Substitutions in a minibinder against an Arcobacter nucleotidyl transferase domain protein

The target was a polymerase nucleotidyl transferase domain-containing protein from an unclassified Arcobacter.

Target sequence: MEKELLNKIKIEKQKLLEDGFKIIGVFGSYATNTQTKDSDIDLLYDIEPTFVKKYAGFEAFSRLSEIKESLQKSLNLKVDISTIDNNSTTFKKYALKDVVYV

Starting binder: SEEELEREAEKFFNILRAEARVLGVDIEEDEPMKEALIKRIKKLLENGYLKSEEFKEKQKSYSERILESKDKEEKRKILRKLLEFINSQ

Predicted complex (target, then binder):
């Protein structure tokens, strides 16, 4: 994965930690260097207690949409975000095996 | 679209799982219960109920009750009541 993109993601990670949103790493096509120009960058995230105290239920859902859009503007890429709490079999088996941690 | 609404409902469910874990309790569901909850969440996203003030206050109340409980079994009972509330709307 490009070093310049990874550095941008690390900067965004630091900014978003204040809100209790923690970028864990990159997965999917960008992590395996199989991306095309139309590919989303897939970001794995966790939430911290400070996030839960600020945002509950739909407020959390709404805030995560705002964070996704902010990341799209910052990275100039389509972004998809996924929580580590996703329990889909496909997600666990295929998405998480090649995570590039930030 | 119907596919997009399904994905959004699954994302909302995964957020509920993440919040519960952070509050100290895991959502432990079998596949039929998960399917039923996702189907209900889909309807509640479509009709706008999940962004209503009534739902926001209810969710906040349940989250606070879970956080204040020190007993994991009591946390599970409160979480179950939240899921039943969502499924009944």
């Amino acid at each position: 994965m490009e070093k310049e993109l990874l550095n941008k993601i690390k900067i965004e990670k630091q900014k978003l930690l204040e809100d209790g949103f923690k970028i864990i790493g990159v997965f999917g096509s960008y992590a395996t260097n199989t991306q095309t120009k139309d590919s989303d960058i897939d970001l794995l995230y966790d939430i911290e207690p400070t996030f839960v105290k600020k945002y509950a239920g739909f407020e959390a859902f709404s805030r995560l949409s705002e964070i996704k859009e902010s990341l799209q503007k910052s990275l100039n890429l389509k972004v998809d975000i996924s929580t580590i709490d996703n329990n889909s079999t496909t997600f666990k088996k295929y998405a998480l095996k090649d995570v590039v941690y930030v | 679209s119907e596919e997009e609404l399904e994905r959004e409902a699954e994302k909302f469910f995964n957020i509920l799982r993440a919040e519960a874990r952070v509050l100290g309790v895991d959502i432990e569901e079998d596949e039929p219960m998960k399917e039923a909850l996702i189907k209900r969440i889909k309807k509640l996203l479509e009709n706008g109920y999940l962004k209503s003030e009534e739902f926001k206050e209810k969710q906040k109340s349940y989250s606070e009750r879970i956080l204040e409980s020190k007993d994991k079994e009591e946390k599970r009972k409160i979480l179950r009541k939240l899921l039943e509330f969502i499924n009944s709307q």

All structures and effects described here were predicted by a model, and none was checked by experiment.

The starting binder served as the first reference. L45F changed a helix 2 leucine that only grazed target F58 and F61, and K51P changed a loop lysine resting on F58. Predicted affinity was essentially unchanged, so the reference stayed. F45 packed against both target rings and P51 still met F58, but binder E8 lost target F61, so gains and losses may have cancelled.

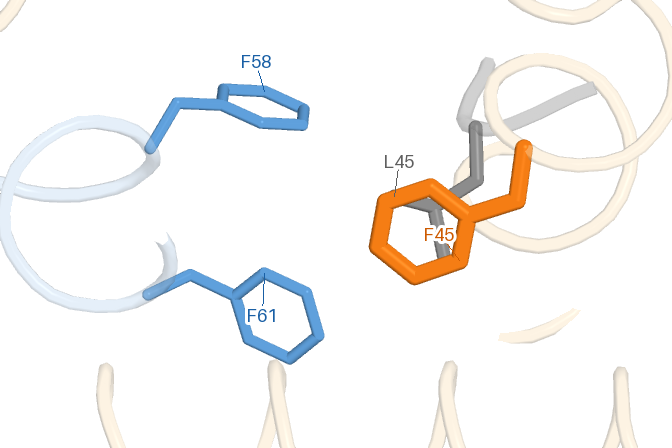
L45F near target F58 and F61, with the old side chain gray, the new one orange and target residues blue. Only one of the repeated predictions is pictured each time, with dashes for its possible hydrogen bonds; the text counts only contacts that most of the models share.

R17A removed a helix 1 arginine that hydrogen-bonded to the target's D85 backbone and lay against N87, while L67M changed a helix 3 residue with no steady contact. The variant was far less likely to bind, by the model, which could not place it confidently. Losing the arginine's hold on that loop was a plausible cause, though it was not isolated.

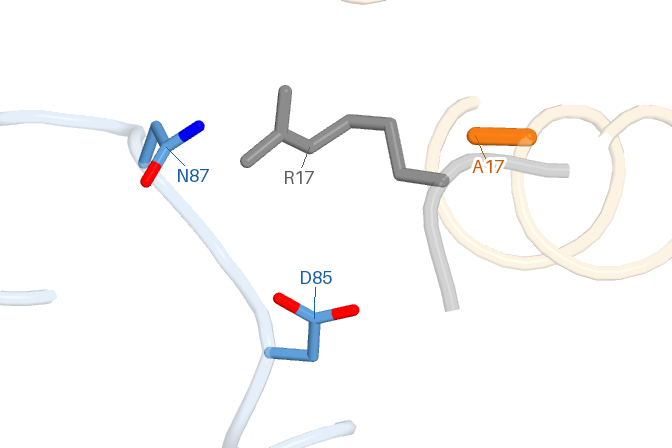
R17A beside target D85 and N87.

L50K replaced a loop leucine on target F58, and Q59E a helix 3 glutamine on target A56 and G57. Predicted affinity decreased sharply. K50 made no lasting contact, and binder E59 instead hydrogen-bonded to the F58 backbone. Charged side chains probably suited this largely nonpolar patch poorly.

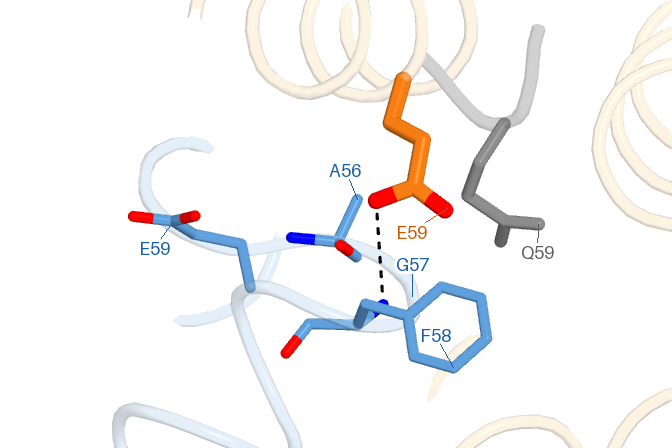
Q59E with target A56, G57, F58 and E59.

E19D shortened a helix 1 glutamate that touched target A56 and hydrogen-bonded to the G57 backbone. With it came L50M, at the leucine on target F58. The pair was predicted to diminish binding. M50 kept its contact, but D19 only brushed target I47 and V52, apparently too short to reach the backbone.

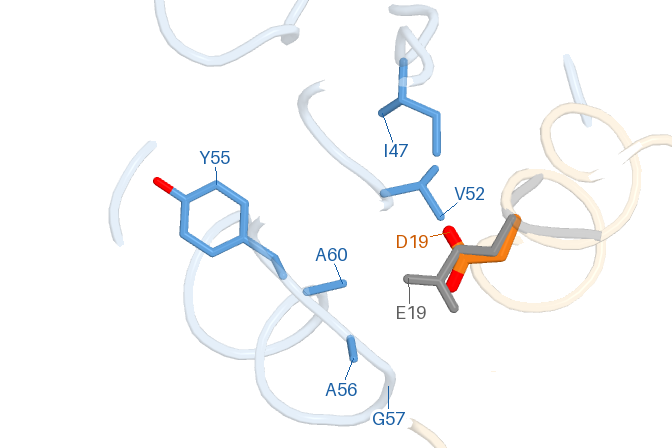
E19D among target I47, V52, A56 and G57.

E8M replaced a helix 1 glutamate lying on target F61, and L45F again enlarged the leucine at the fringe of F58 and F61. This variant was predicted to bind better and became the reference. M8 packed on F61, F45 met both rings, and binder K56 gained a salt bridge to target E59. Nonpolar cover for the rings probably helped, though the two substitutions' shares were unclear.

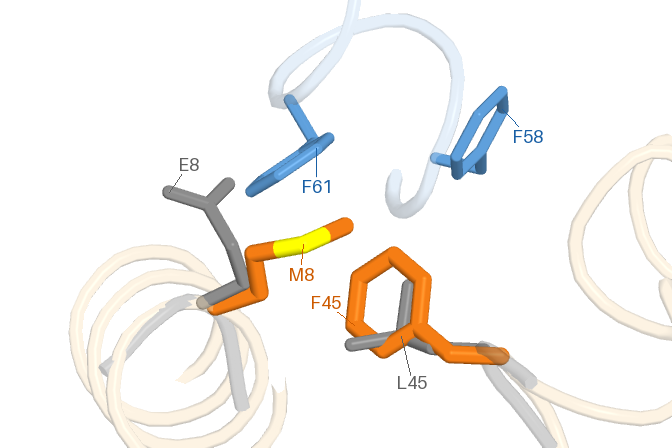
L45F and E8M beside target F58 and F61.

I15F enlarged a helix 1 residue seated on target F61 and L64, and F45W enlarged the ring against F58 and F61. Together they were predicted to be damaging. F15 reached target I47, F51, A60 and L64, but both new rings left F61, and binder E19 lost its backbone hydrogen bond. The extra bulk seemed to disturb the fit.

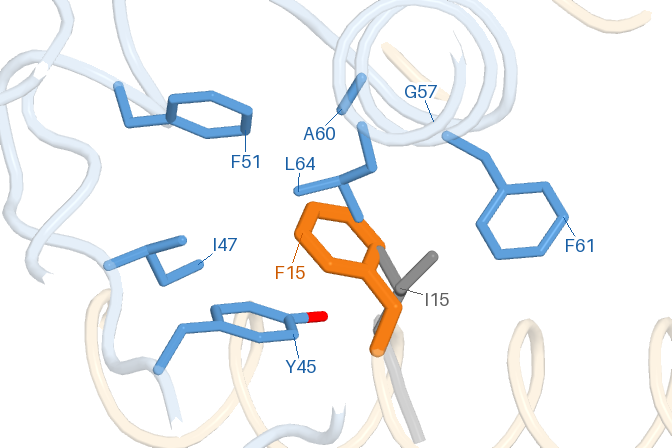
I15F among target I47, F51, A60, F61 and L64.

I15V trimmed the same isoleucine on target F61 and L64, while L23I reshaped a helix 1 leucine on target V52. The variant was predicted to bind worse. V15 kept only L64, I23 hardly reached V52, and binder M8 came off F61. Shorter reach probably loosened the packing.

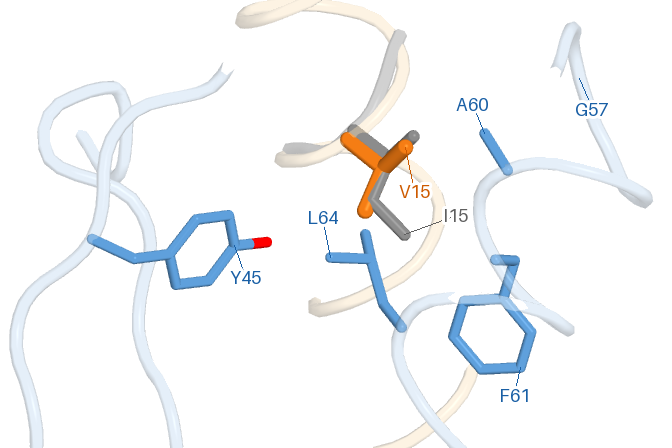
I15V near target F61 and L64.

F45N replaced the ring on target F58 and F61, and L50Y the leucine on F58. A large decrease in affinity was predicted. N45 had no stable partner, while Y50 touched target F58 and S62 and binder K51 lost F58. A small polar residue likely left the rings uncovered, and tyrosine evidently did not compensate.

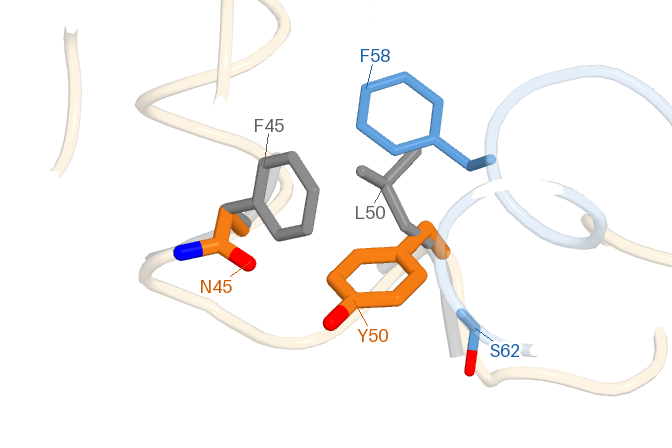
L50Y and F45N near target F58 and S62, with the old binder laid onto the new pose.

R21K changed a helix 1 arginine salt-bridged to target D46 and D85, and K51M changed the lysine on target F58. The combination was predicted to be severely damaging. Both new residues kept the old partners, although binder L50 slipped off F58. The contacts explained little of so large a drop.

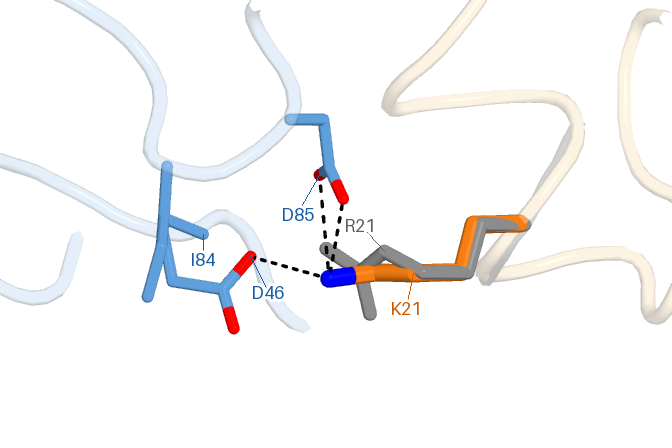
R21K with target D46 and D85.

A18N enlarged a helix 1 alanine tucked against target I47 and D85, alongside K51M at the F58 contact. Predicted affinity decreased. M51 stayed on F58, and N18 added hydrogen bonds to target D46, T83 and D85. These may not have repaid the cost of burying a larger polar group.

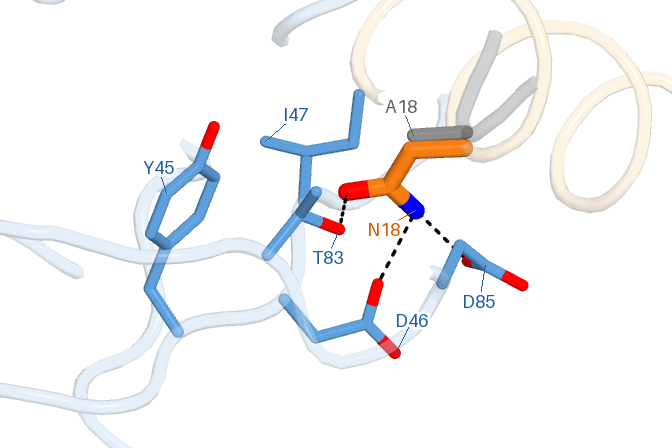
A18N among target D46, I47, T83 and D85.

F45N, at the ring on target F58 and F61, was next paired with K56Q, at the helix 3 lysine salt-bridged to target E59. By the model, this variant was less likely to bind. N45 again lacked steady contact, while Q56 touched F58 and traded the salt bridge for a hydrogen bond to the E59 backbone. Either loss could have contributed.

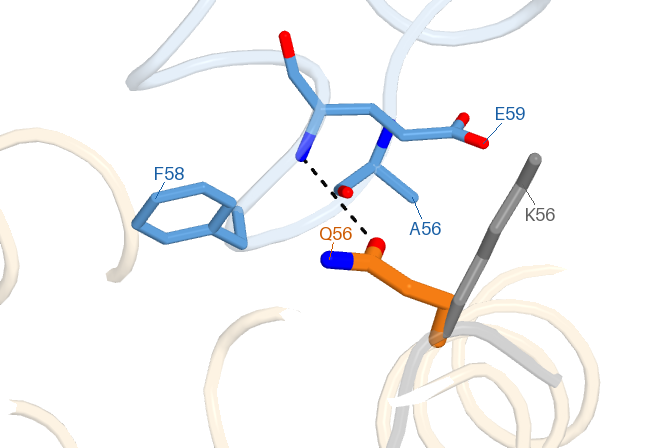
K56Q near target F58 and E59.

E19W replaced the glutamate bonded to the target's G57 backbone, and V22Y a helix 1 valine nestled among target I47, P49 and V52. The variant was predicted to bind much worse, with no reliable bound arrangement. Large rings on neighboring helical turns probably could not fit this close-packed face.

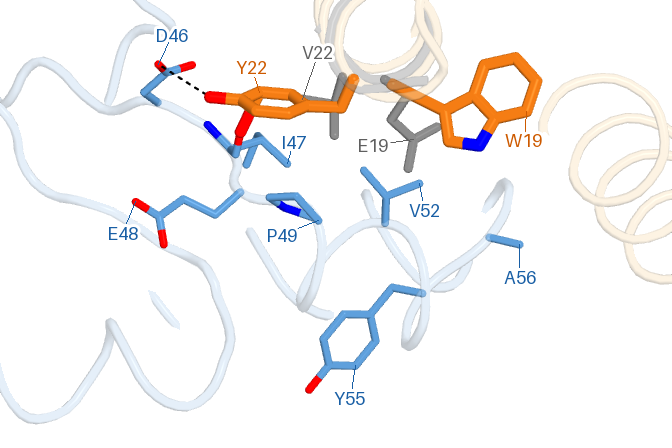
V22Y and E19W near target I47, P49, V52 and A56.

R21K, at the arginine bridging target D46 and D85, was combined with Q59M, at the glutamine on target A56 and G57. Predicted affinity fell steeply. K21 kept the salt bridges, and M59 touched only G57. Both R21K variants fared poorly, suggesting that arginine's broad guanidinium group served the aspartates better than lysine's amine, though R21K was never tried alone.

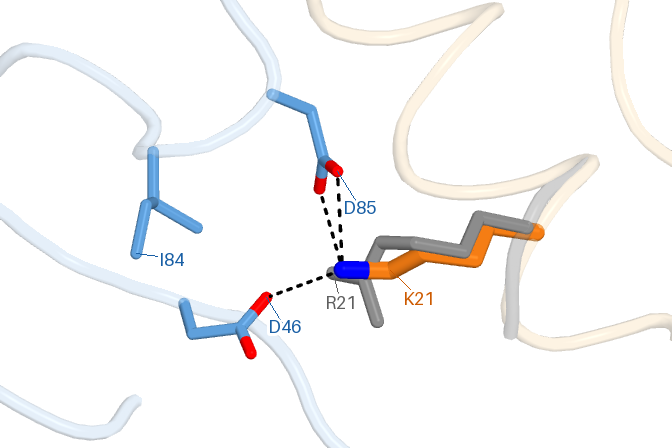
R21K beside target D46, I84 and D85.

L50I altered the leucine on target F58, and Q59Y the glutamine over target A56 and G57. The pair was predicted to boost binding, and this variant became the reference. Both residues kept the same partners, so the contacts gave no clear explanation. A flat ring may have covered the small alanine and glycine well, or isoleucine may have fitted F58 better.

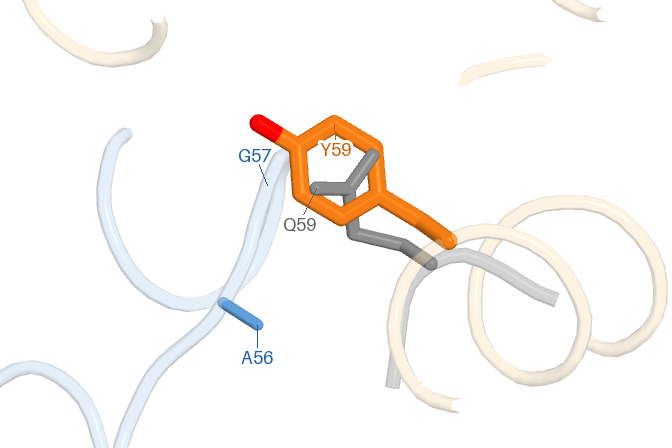
Q59Y over target A56 and G57.

V22A shrank the valine among target I47, P49 and V52, and F45I changed the ring on target F58 and F61. Binding was predicted to diminish greatly. A22 touched I47 and E48 but lost P49 and V52, and binder I45 had no steady contact. Two hydrophobic sites were probably left underfilled.

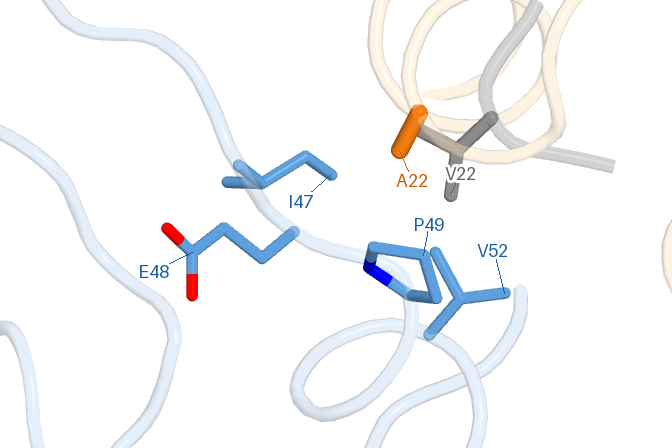
V22A with target I47, E48, P49 and V52.

A18L enlarged the alanine against target I47 and D85, while Y59Q restored glutamine over target A56 and G57. The variant was predicted to bind worse. L18 met target Y45 and I47 but left D85, and binder K11 and K56 lost their salt bridges. Q59 kept its partners. Leucine may have crowded the site, though removing tyrosine could also have mattered.

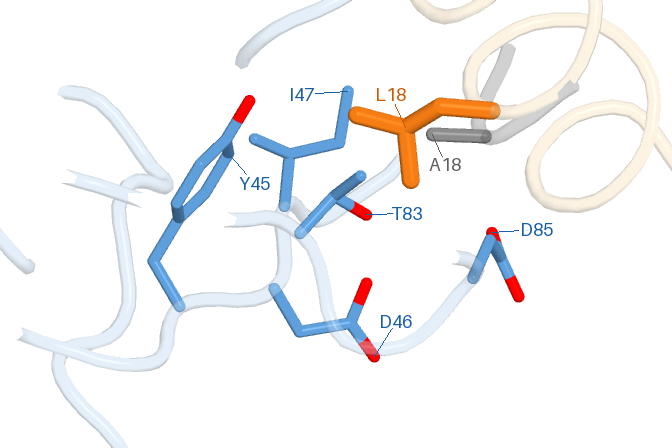
A18L among target Y45, I47 and D85.

A18S added a hydroxyl to that alanine at target I47 and D85, and S63A changed a helix 3 serine that skimmed target V52. These were predicted to be tolerated, with no clear gain, and the reference stayed. S18 kept its packing and hydrogen-bonded to target T83 and D85, while A63 made no steady contact. Serine was apparently small enough to fit, but binder K11 and K56 again lost their salt bridges.

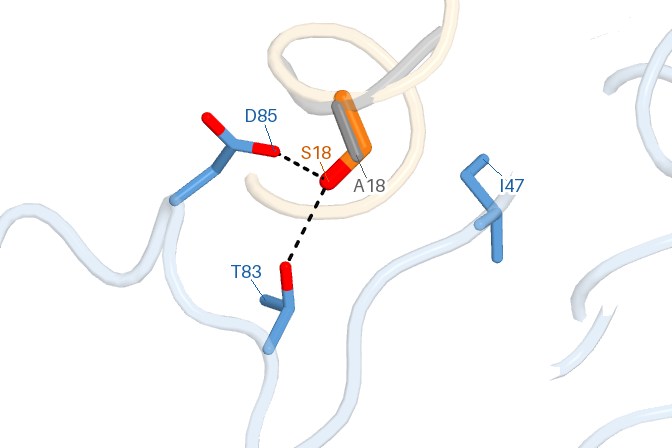
A18S with target I47, T83 and D85.

K11L replaced a helix 1 lysine salt-bridged to target D80, and F45L put leucine back at the contact with target F58 and F61. Predicted affinity decreased greatly. L11 packed on F61, while L45 lost steady contact. The salt bridge had also vanished in the tolerated A18S variant, so the missing ring may have mattered more.

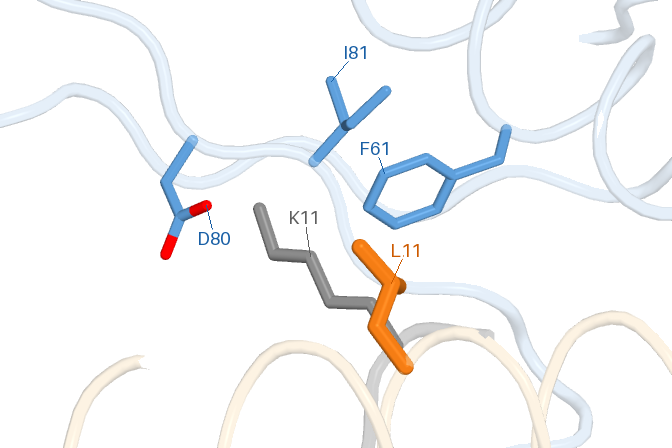
K11L near target F61 and D80.

In helix 1, F12L changed a ring on target G57 and F61, and N14H an asparagine against target N86. The model made this variant less likely to bind. Both residues kept their partners, leaving the cause unclear, although leucine offered less surface to F61.

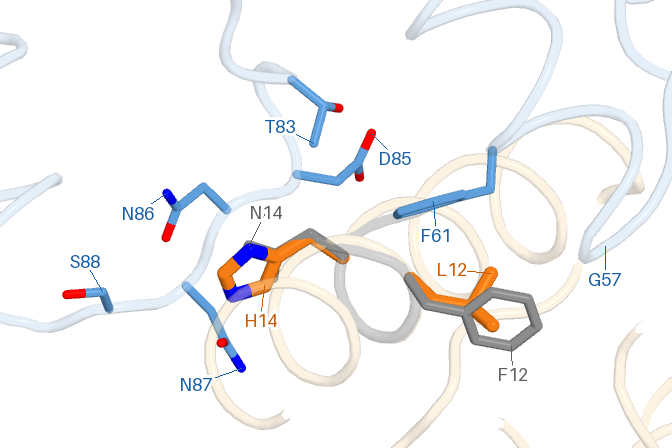
N14H and F12L near target G57, F61 and N86.

The best design overall carried E8M, L45F, L50I and Q59Y. It was predicted to bind far better than the starting binder, with a confidently modelled interface.

Final binder: SEEELERMAEKFFNILRAEARVLGVDIEEDEPMKEALIKRIKKLFENGYIKSEEFKEKYKSYSERILESKDKEEKRKILRKLLEFINSQ

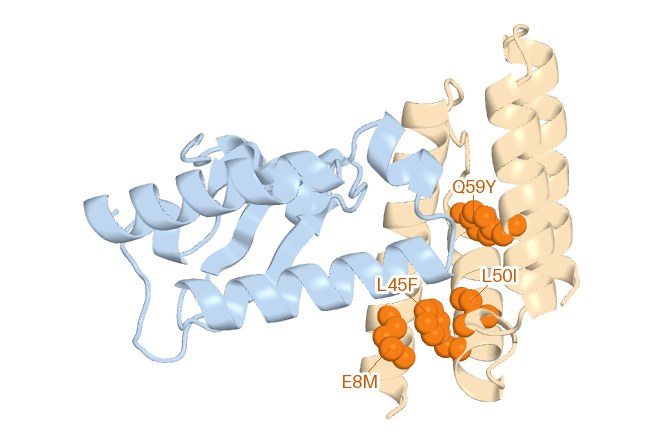
The final complex, with the target pale blue, the binder pale orange and side chains that differ from the start as orange spheres.

The predictions favored nonpolar cover for target F58 and F61, supplied by binder M8, F12, I15, F45 and I50, with K51 alongside and Y59 over target A56 and G57. Size mattered: every variant that replaced F45 or I15, whether with something larger or smaller, was predicted to bind worse. The target's I47, P49 and V52 surface appeared to suit binder V22 and L23, with alanine or serine at position 18.

Among polar contacts, the model favored keeping binder R21 at target D46 and D85, R17 at the D85 backbone and N87, and E19 at the G57 backbone. It disfavored variants with new charges at binder positions 50 and 59, bulky rings at 19 and 22, or larger residues at 18, and extra hydrogen bonds did not guarantee a predicted gain. Because substitutions came in pairs, each preference for a single position remained an inference.